Q: Which residue stands out at the binding site of this target, a thioesterase domain-containing protein?

A: A loop glycine just past the end of a helix. With no side chain, it leaves its backbone open to a partner.

Q: Here is the target: MKKDALAGHLGIKLLEVKSGYAKATVKITKQLLNGAGVTHGGTIFSLADVVLAAASNSHGPLALALDVNIHFLKTTKEGAILTATATEDNLTRKTGLYRMEVKDDRDTLIAIAEGLVYRMDN

And the starting 64-residue minibinder: QKFKTAREMAEYFLRQNGIPYTVPEGLTEPEEIRKSVEKYFEENESDQMVLTFRINVMAYEREQ

The two are predicted to dock like this:
Amino acid sequence: MKKDALAGHLGIKLLEVKSGYAKATVKITKQLLNGAGVTHGGTIFSLADVVLAAASNSHGPLALALDVNIHFLKTTKEGAILTATATEDNLTRKTGLYRMEVKDDRDTLIAIAEGLVYRMDN
Amino acid sequence: QKFKTAREMAEYFLRQNGIPYTVPEGLTEPEEIRKSVEKYFEENESDQMVLTFRINVMAYEREQ
């Protein structure tokens, strides 16, 4: 993940990768807030995207996201520590479907997402 | 996919992505195999392939 410049800039740390699973974390700093003073939706989406990419690319084949849907369920603020997981709901030769959950340090669900990826193949 | 050796993981990755590189037969240590494949990718492939390979190495290492 050293070449994911956006994740590095945001301070996203990948904690775990297994076949079809990934976990990552970020601490919310001032530069990660929106104009209303709460965590920017783009920050949360970027965290979800990191775990989607890691989980979906963990099987060998290159996987590229086709569609990502996210629901922001609760606001967070500076100082929050957010953790995202991606789990694999379905895997076929050509597609992968992933569920991402973003939680804060009190285990409160902050956001949920689904990602559909296309699996490259030779 | 569960692999017994780093060589098996690397060879599976190469085959799955249509990569024409063959891991040298004498390499047995996981780090040697990883570095061999990464060097090939840095010289011959895109940054995306390097990152994807590294993700697969991390997954393999977590399963050991």

How do they meet?

A: The binder's first helix lies against that loop, at target Gly60 and Pro61. Its third helix crosses the target's helix around Asn57 and the strand around Val17. All structures and changes in binding here are computed, not measured.

Q: What does a round with L51E+N56Q do?

A: Predicted affinity is far lower. In the starting binder's third helix, Leu51 touches target Met1 and Lys3, while Asn56 hydrogen-bonds to the backbone of target Asn57, His59 and Gly60. The variant has no reliable placement, so either the new charge or the longer amide could be responsible.

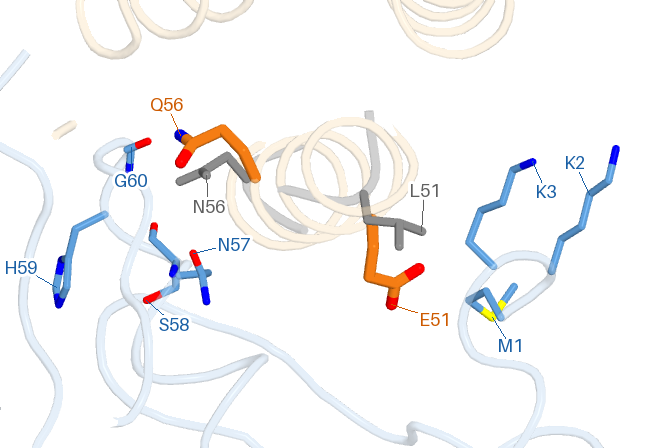
L51E+N56Q, with old side chains gray, new ones orange and target residues blue, including Lys3 and Asn57 to Gly60. Only one of the repeated predictions is pictured each time, with dashes for its possible hydrogen bonds; the text follows the consensus of the predictions, so the two can differ.

Q: And Q16M+N56Y?

A: It is expected to hurt badly, and no dependable complex emerges. Binder Gln16, on the first helix, ordinarily rests against target Pro61. A tyrosine ring may be too bulky for the spot binder Asn56 occupies, though the pair doesn't isolate that.

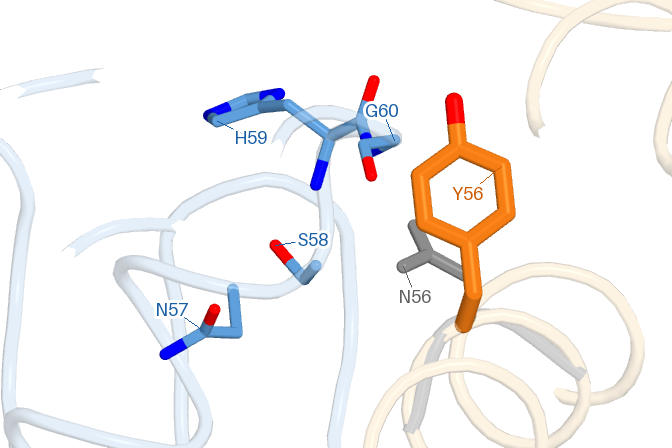
N56Y overlaid on the earlier pose, beside target Asn57 to Gly60.

Q: What about F41L+R62S?

A: This comes out far ahead in the prediction and becomes the current lead. On the third helix, Arg62 bonds to the backbone of target Leu15 and touches Glu16; the short serine bonds to target Val17's backbone instead. That may let the helix settle closer, as binder Thr52 also gains a hydrogen bond to target Asn57. Position 41, in the second helix, has no lasting target contact either way, but could contribute through the fold.

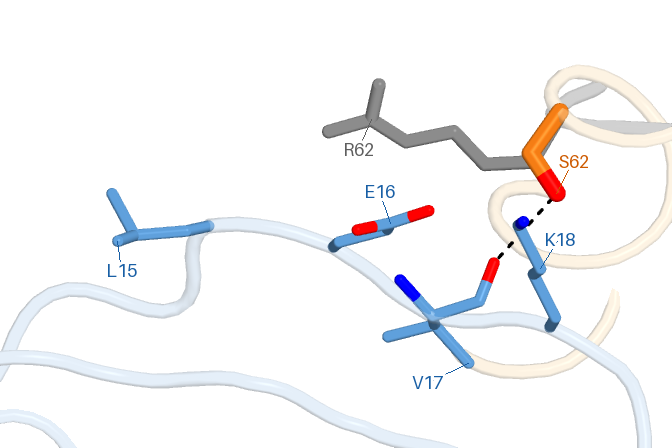
R62S beside target Leu15 to Lys18.

Q: How does I55H+A59W fare?

A: It is expected to be a much weaker binder. Binder Ile55 nestles against target Ala54, Asn57 and Ser58, and binder Ala59 against target Val17 and Lys18. A polar ring and a bulky indole plausibly fit these close quarters poorly, but the variant cannot be placed with confidence.

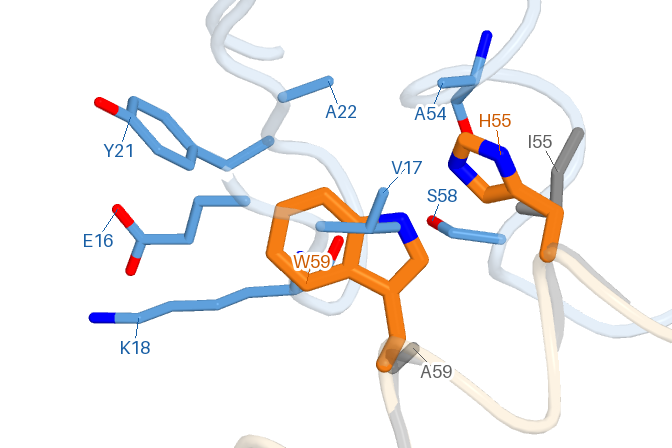
I55H+A59W overlaid on the earlier pose, near target Val17, Lys18, Ala54 and Ser58.

Q: And T52W+R54E?

A: Predicted affinity is lower. Tryptophan reaches target Ala53 and still touches Asn57 and Leu62, but gives up threonine's hydrogen bond. Binder Arg54 only grazes target Lys2 and Lys3, and glutamate forms no lasting contact despite its complementary charge. Several other contacts disappear, suggesting that the indole shifts the fit.

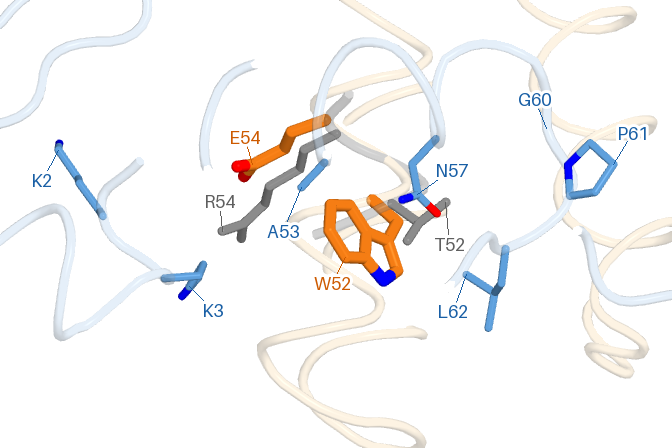
T52W+R54E with target Lys2, Lys3, Ala53, Asn57 and Leu62.

Q: What happens with N17H+E63D?

A: The pair is predicted to be strongly deleterious, leaving no trustworthy pose. Binder Asn17 bonds to the backbone of target Gly60 and Leu62, and binder Glu63 to target Ser19. A ring in place of the amide, or a shorter acid, could miss those partners.

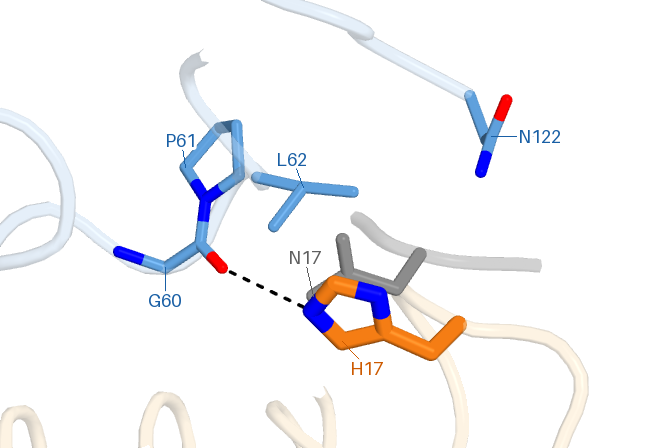
N17H beside target Gly60, Pro61, Leu62 and Asn122.

Q: And L51F+T52A?

A: It is expected to help, and both substitutions join the current lead. Where leucine touches target Lys3, phenylalanine lies against Ala53 and Asn57 on the target helix. Binder Ala52 loses the hydrogen bond to target Asn57 but stays in contact, and binder Asp47 loses its salt bridge to target Lys3. The broad ring's packing may outweigh those losses, though the credit cannot be divided.

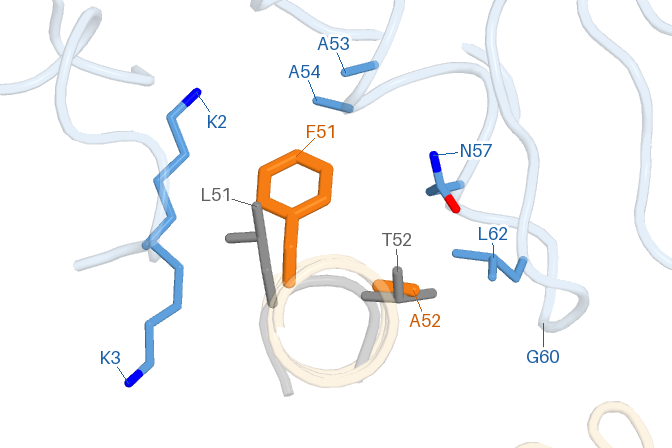
L51F+T52A with target Lys3, Ala53, Asn57 and Leu62.

Q: What does F51M+A59L do?

A: It comes out behind in the prediction. Flexible methionine keeps none of the ring's contacts. Leucine adds target Ser58 to alanine's partners, but binder Ser62 loses its bond to the strand. Either loss could matter.

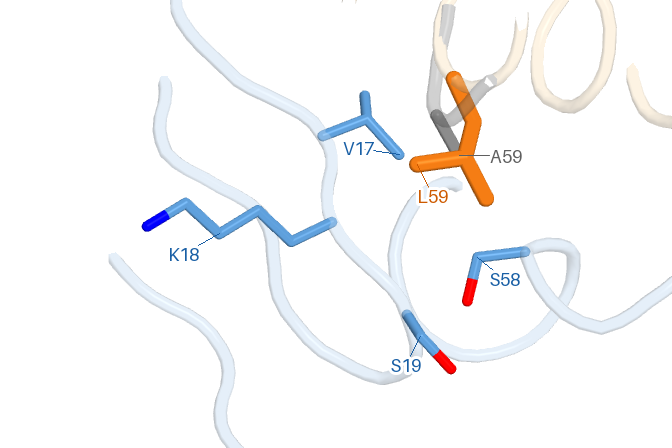
A59L beside target Val17, Lys18, Ser19 and Ser58.

Q: How about F51Y+M58Y?

A: This is expected to be a weaker binder. Binder Tyr51 keeps the ring contacts and bonds to target Ala54's backbone. Binder Tyr58 bonds to target Leu15's backbone and touches Glu16 and Val17, but loses methionine's contact with target Leu14. Perhaps the new bonds don't repay the cost of taking hydroxyls out of water.

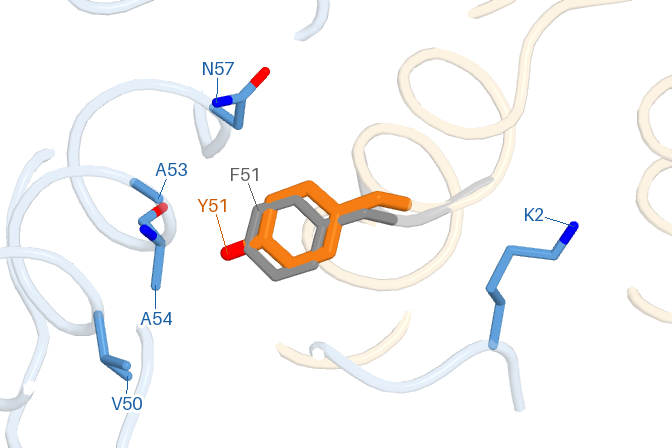
F51Y near target Ala53, Ala54 and Asn57.

Q: And a round with Q16M+A59L?

A: It is predicted to be neutral, so the current lead stays. Methionine rests on target Pro61 as glutamine does. Leucine trades target Val17 for Ser58, and binder Ser62's bond again disappears. Since that seems tolerable here, losing binder Phe51 is the likelier reason F51M+A59L falls behind.

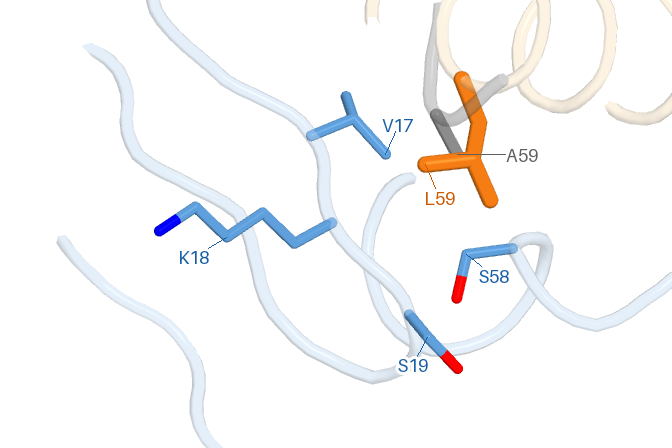
A59L among target Val17, Lys18, Ser19 and Ser58.

Q: What of I55V+E63L?

A: Predicted affinity is about unchanged, and neither substitution is kept. Valine, branched like isoleucine, retains target Ala54, Asn57 and Ser58 but misses Val17. Leucine cannot make glutamate's hydrogen bonds to target Ser19, which suggests they are dispensable.

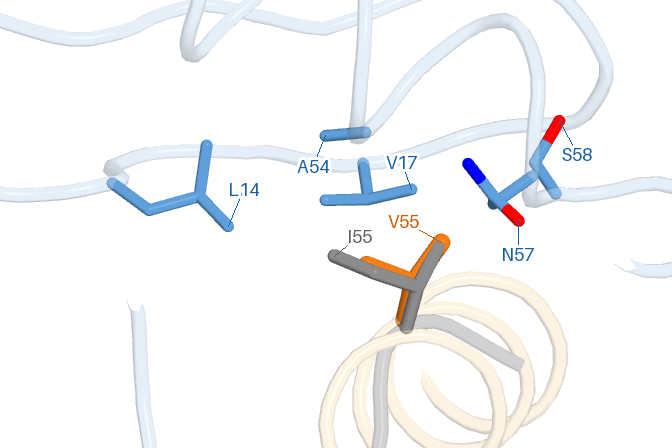
I55V with target Val17, Ala54, Asn57 and Ser58.

Q: And F13T+N17T?

A: That comes out far behind in the prediction. Binder Phe13 covers target Gly60, a contact threonine loses. Binder Thr17 merely brushes target Gly60 and Asn122, without asparagine's backbone bonds. Both replacements appear too short to hold the loop.

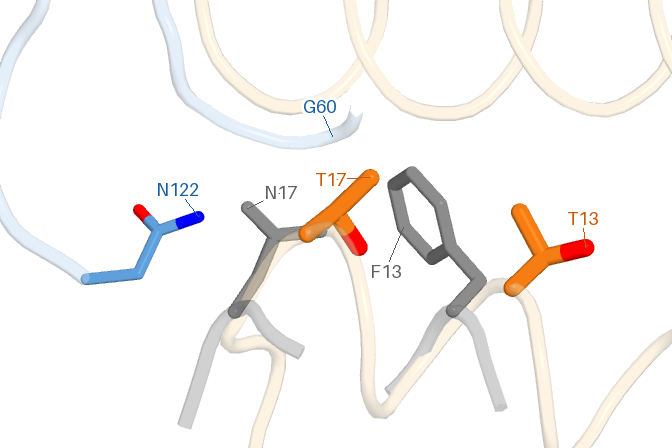
F13T+N17T near target Gly60 and Asn122, with the old binder overlaid on the new pose.

Q: How does Y12S+N56H compare?

A: It is expected to hurt. Serine drops tyrosine's faint touch on target His59 and Gly60. Histidine keeps a backbone bond to target Gly60 but swaps Asn57 for Ser58 as a partner, so the ring may impose a less suitable geometry.

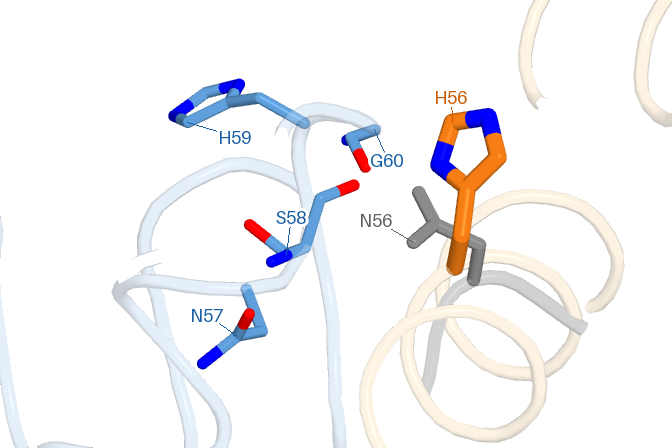
N56H beside target Asn57 to Gly60.

Q: What about Q16F+I55L?

A: Predicted affinity is much lower, with no convincing pose. An aromatic ring might crowd target Pro61, or leucine's different branching might fit poorly between target Val17 and the helix. The contacts can't settle which.

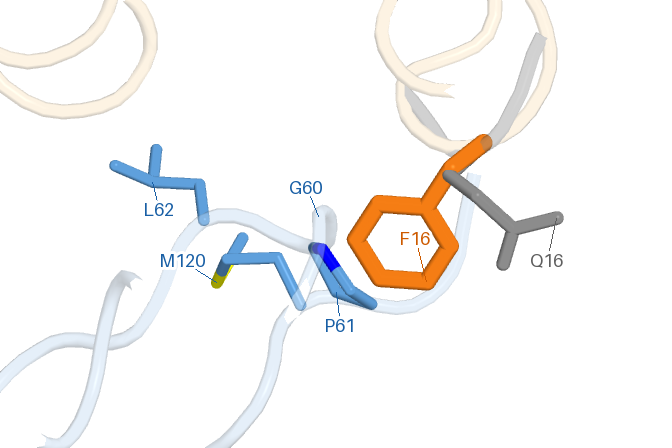
Q16F overlaid on the earlier pose, near target Gly60, Pro61, Leu62 and Met120.

Q: And A52T+N56E?

A: This is predicted to be highly deleterious, and the binder's placement is uncertain. Threonine sits against target Asn57 in earlier leads, so suspicion falls on glutamate, which cannot donate hydrogen bonds to backbone carbonyls as asparagine can.

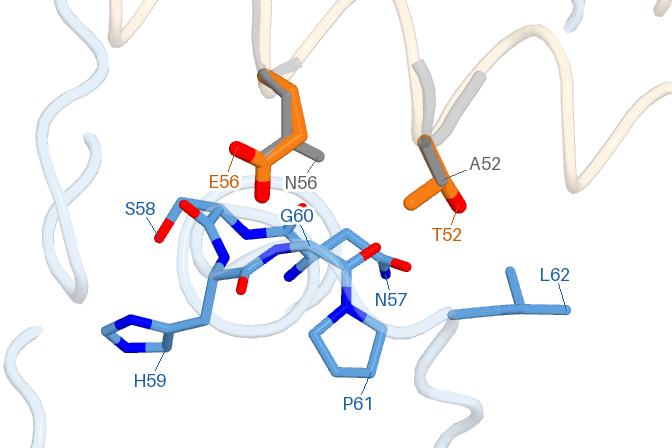
A52T+N56E overlaid on the earlier pose, beside target Asn57 to Leu62.

Q: What does Q16N+R54K give?

A: It comes out behind in the prediction. The shorter amide only skims target Pro61, while lysine makes firmer contact than arginine with target Met1. Reduced packing against the proline is a possible cause.

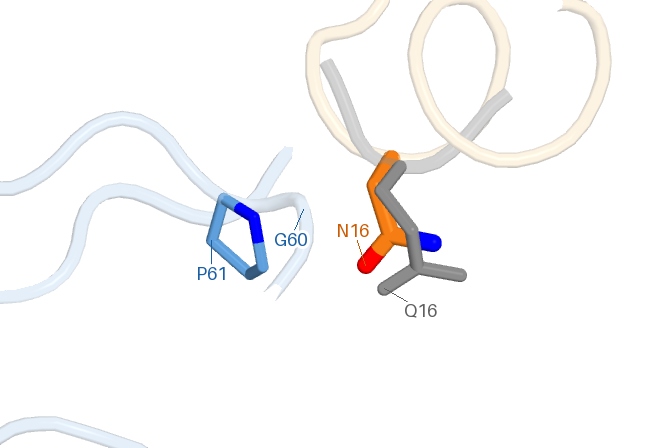
Q16N beside target Gly60 and Pro61.

Q: And F13L+F51V?

A: It is expected to be a far weaker binder, without a reliable pose. The binder loses one ring over target Gly60 and another against target Ala53 and Asn57. Smaller aliphatic side chains probably cover those surfaces less well.

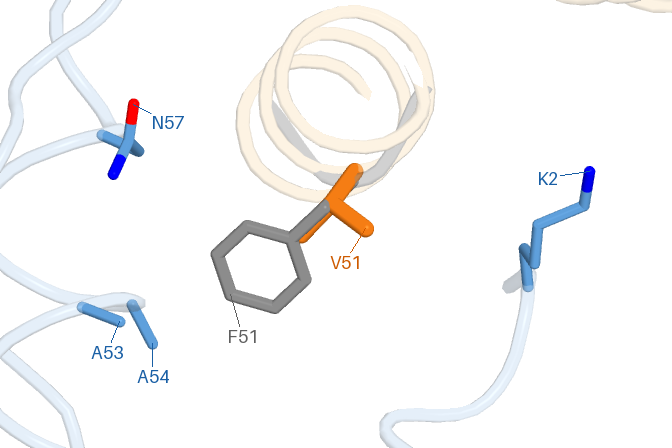
F51V near target Ala53, Ala54 and Asn57.

Q: How does Y12F+N56K do?

A: It is expected to hurt considerably. Binder position 12 stays marginal, grazing target His59. Lysine bonds to the backbone of target Ser58 rather than Asn57 and Gly60, and binder Gln16 and Asn17 both leave target Pro61. The long chain may push the first helix off the loop.

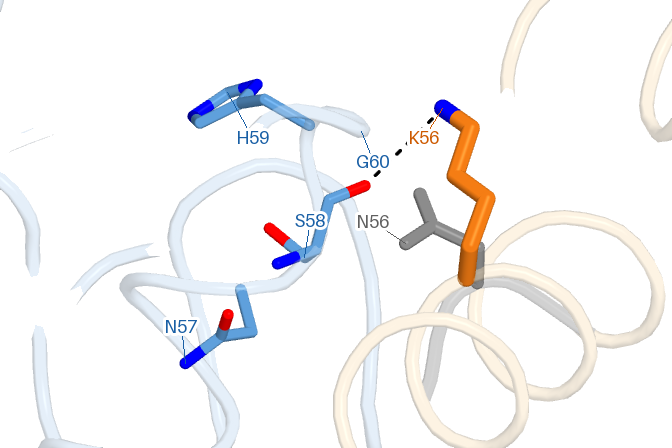
N56K with target Asn57 to Gly60.

Q: And Q48R+N56E?

A: Predicted affinity is far lower, and no credible complex forms. Binder Gln48 scarcely reaches target Leu62 and Leu64, so trading the binder's Asn56 amide for a charge beside the target backbone is the more plausible cause.

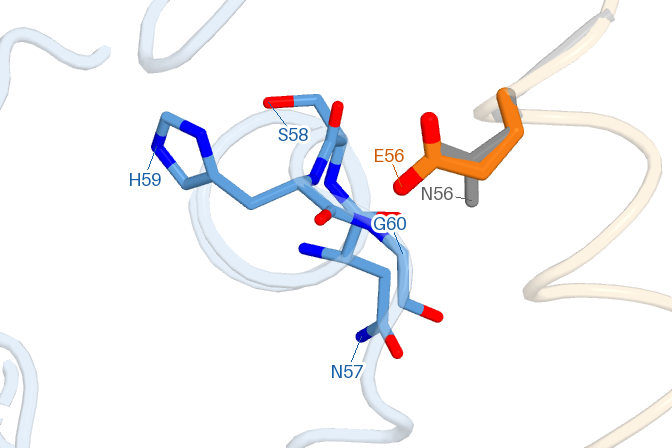
N56E overlaid on the earlier pose, near target Asn57 to Gly60.

Q: Which design ranks highest overall?

A: The one carrying F41L+L51F+T52A+R62S, far ahead of the start in predicted affinity: QKFKTAREMAEYFLRQNGIPYTVPEGLTEPEEIRKSVEKYLEENESDQMVFAFRINVMAYESEQ

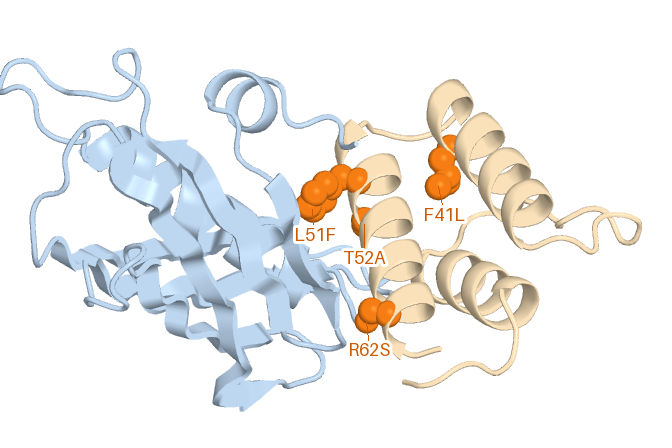
The final complex, with the target pale blue, the binder pale orange and side chains differing from the start as orange spheres.

Q: So what does this target want from a binder?

A: The predictions favor short amides at binder positions 17 and 56, bonding to the backbone around target Gly60. Every variant replacing either asparagine falls behind, although each carries a second substitution. They also favor phenylalanine at binder position 13, over that glycine, and at 51, against target Ala53 and Asn57, with a small neighbor at 52.

Toward the target strand, they favor isoleucine or valine at binder position 55, methionine at 58, and serine at 62, whose apparent benefit is seen only together with binder Leu41. Glutamine or methionine at 16 suits target Pro61, and binder positions 59 and 63 appear to tolerate leucine. The things to avoid are longer, charged or ring-bearing side chains at 56, smaller replacements for the two phenylalanines, and bulky rings at 52, 55, 58 or 59.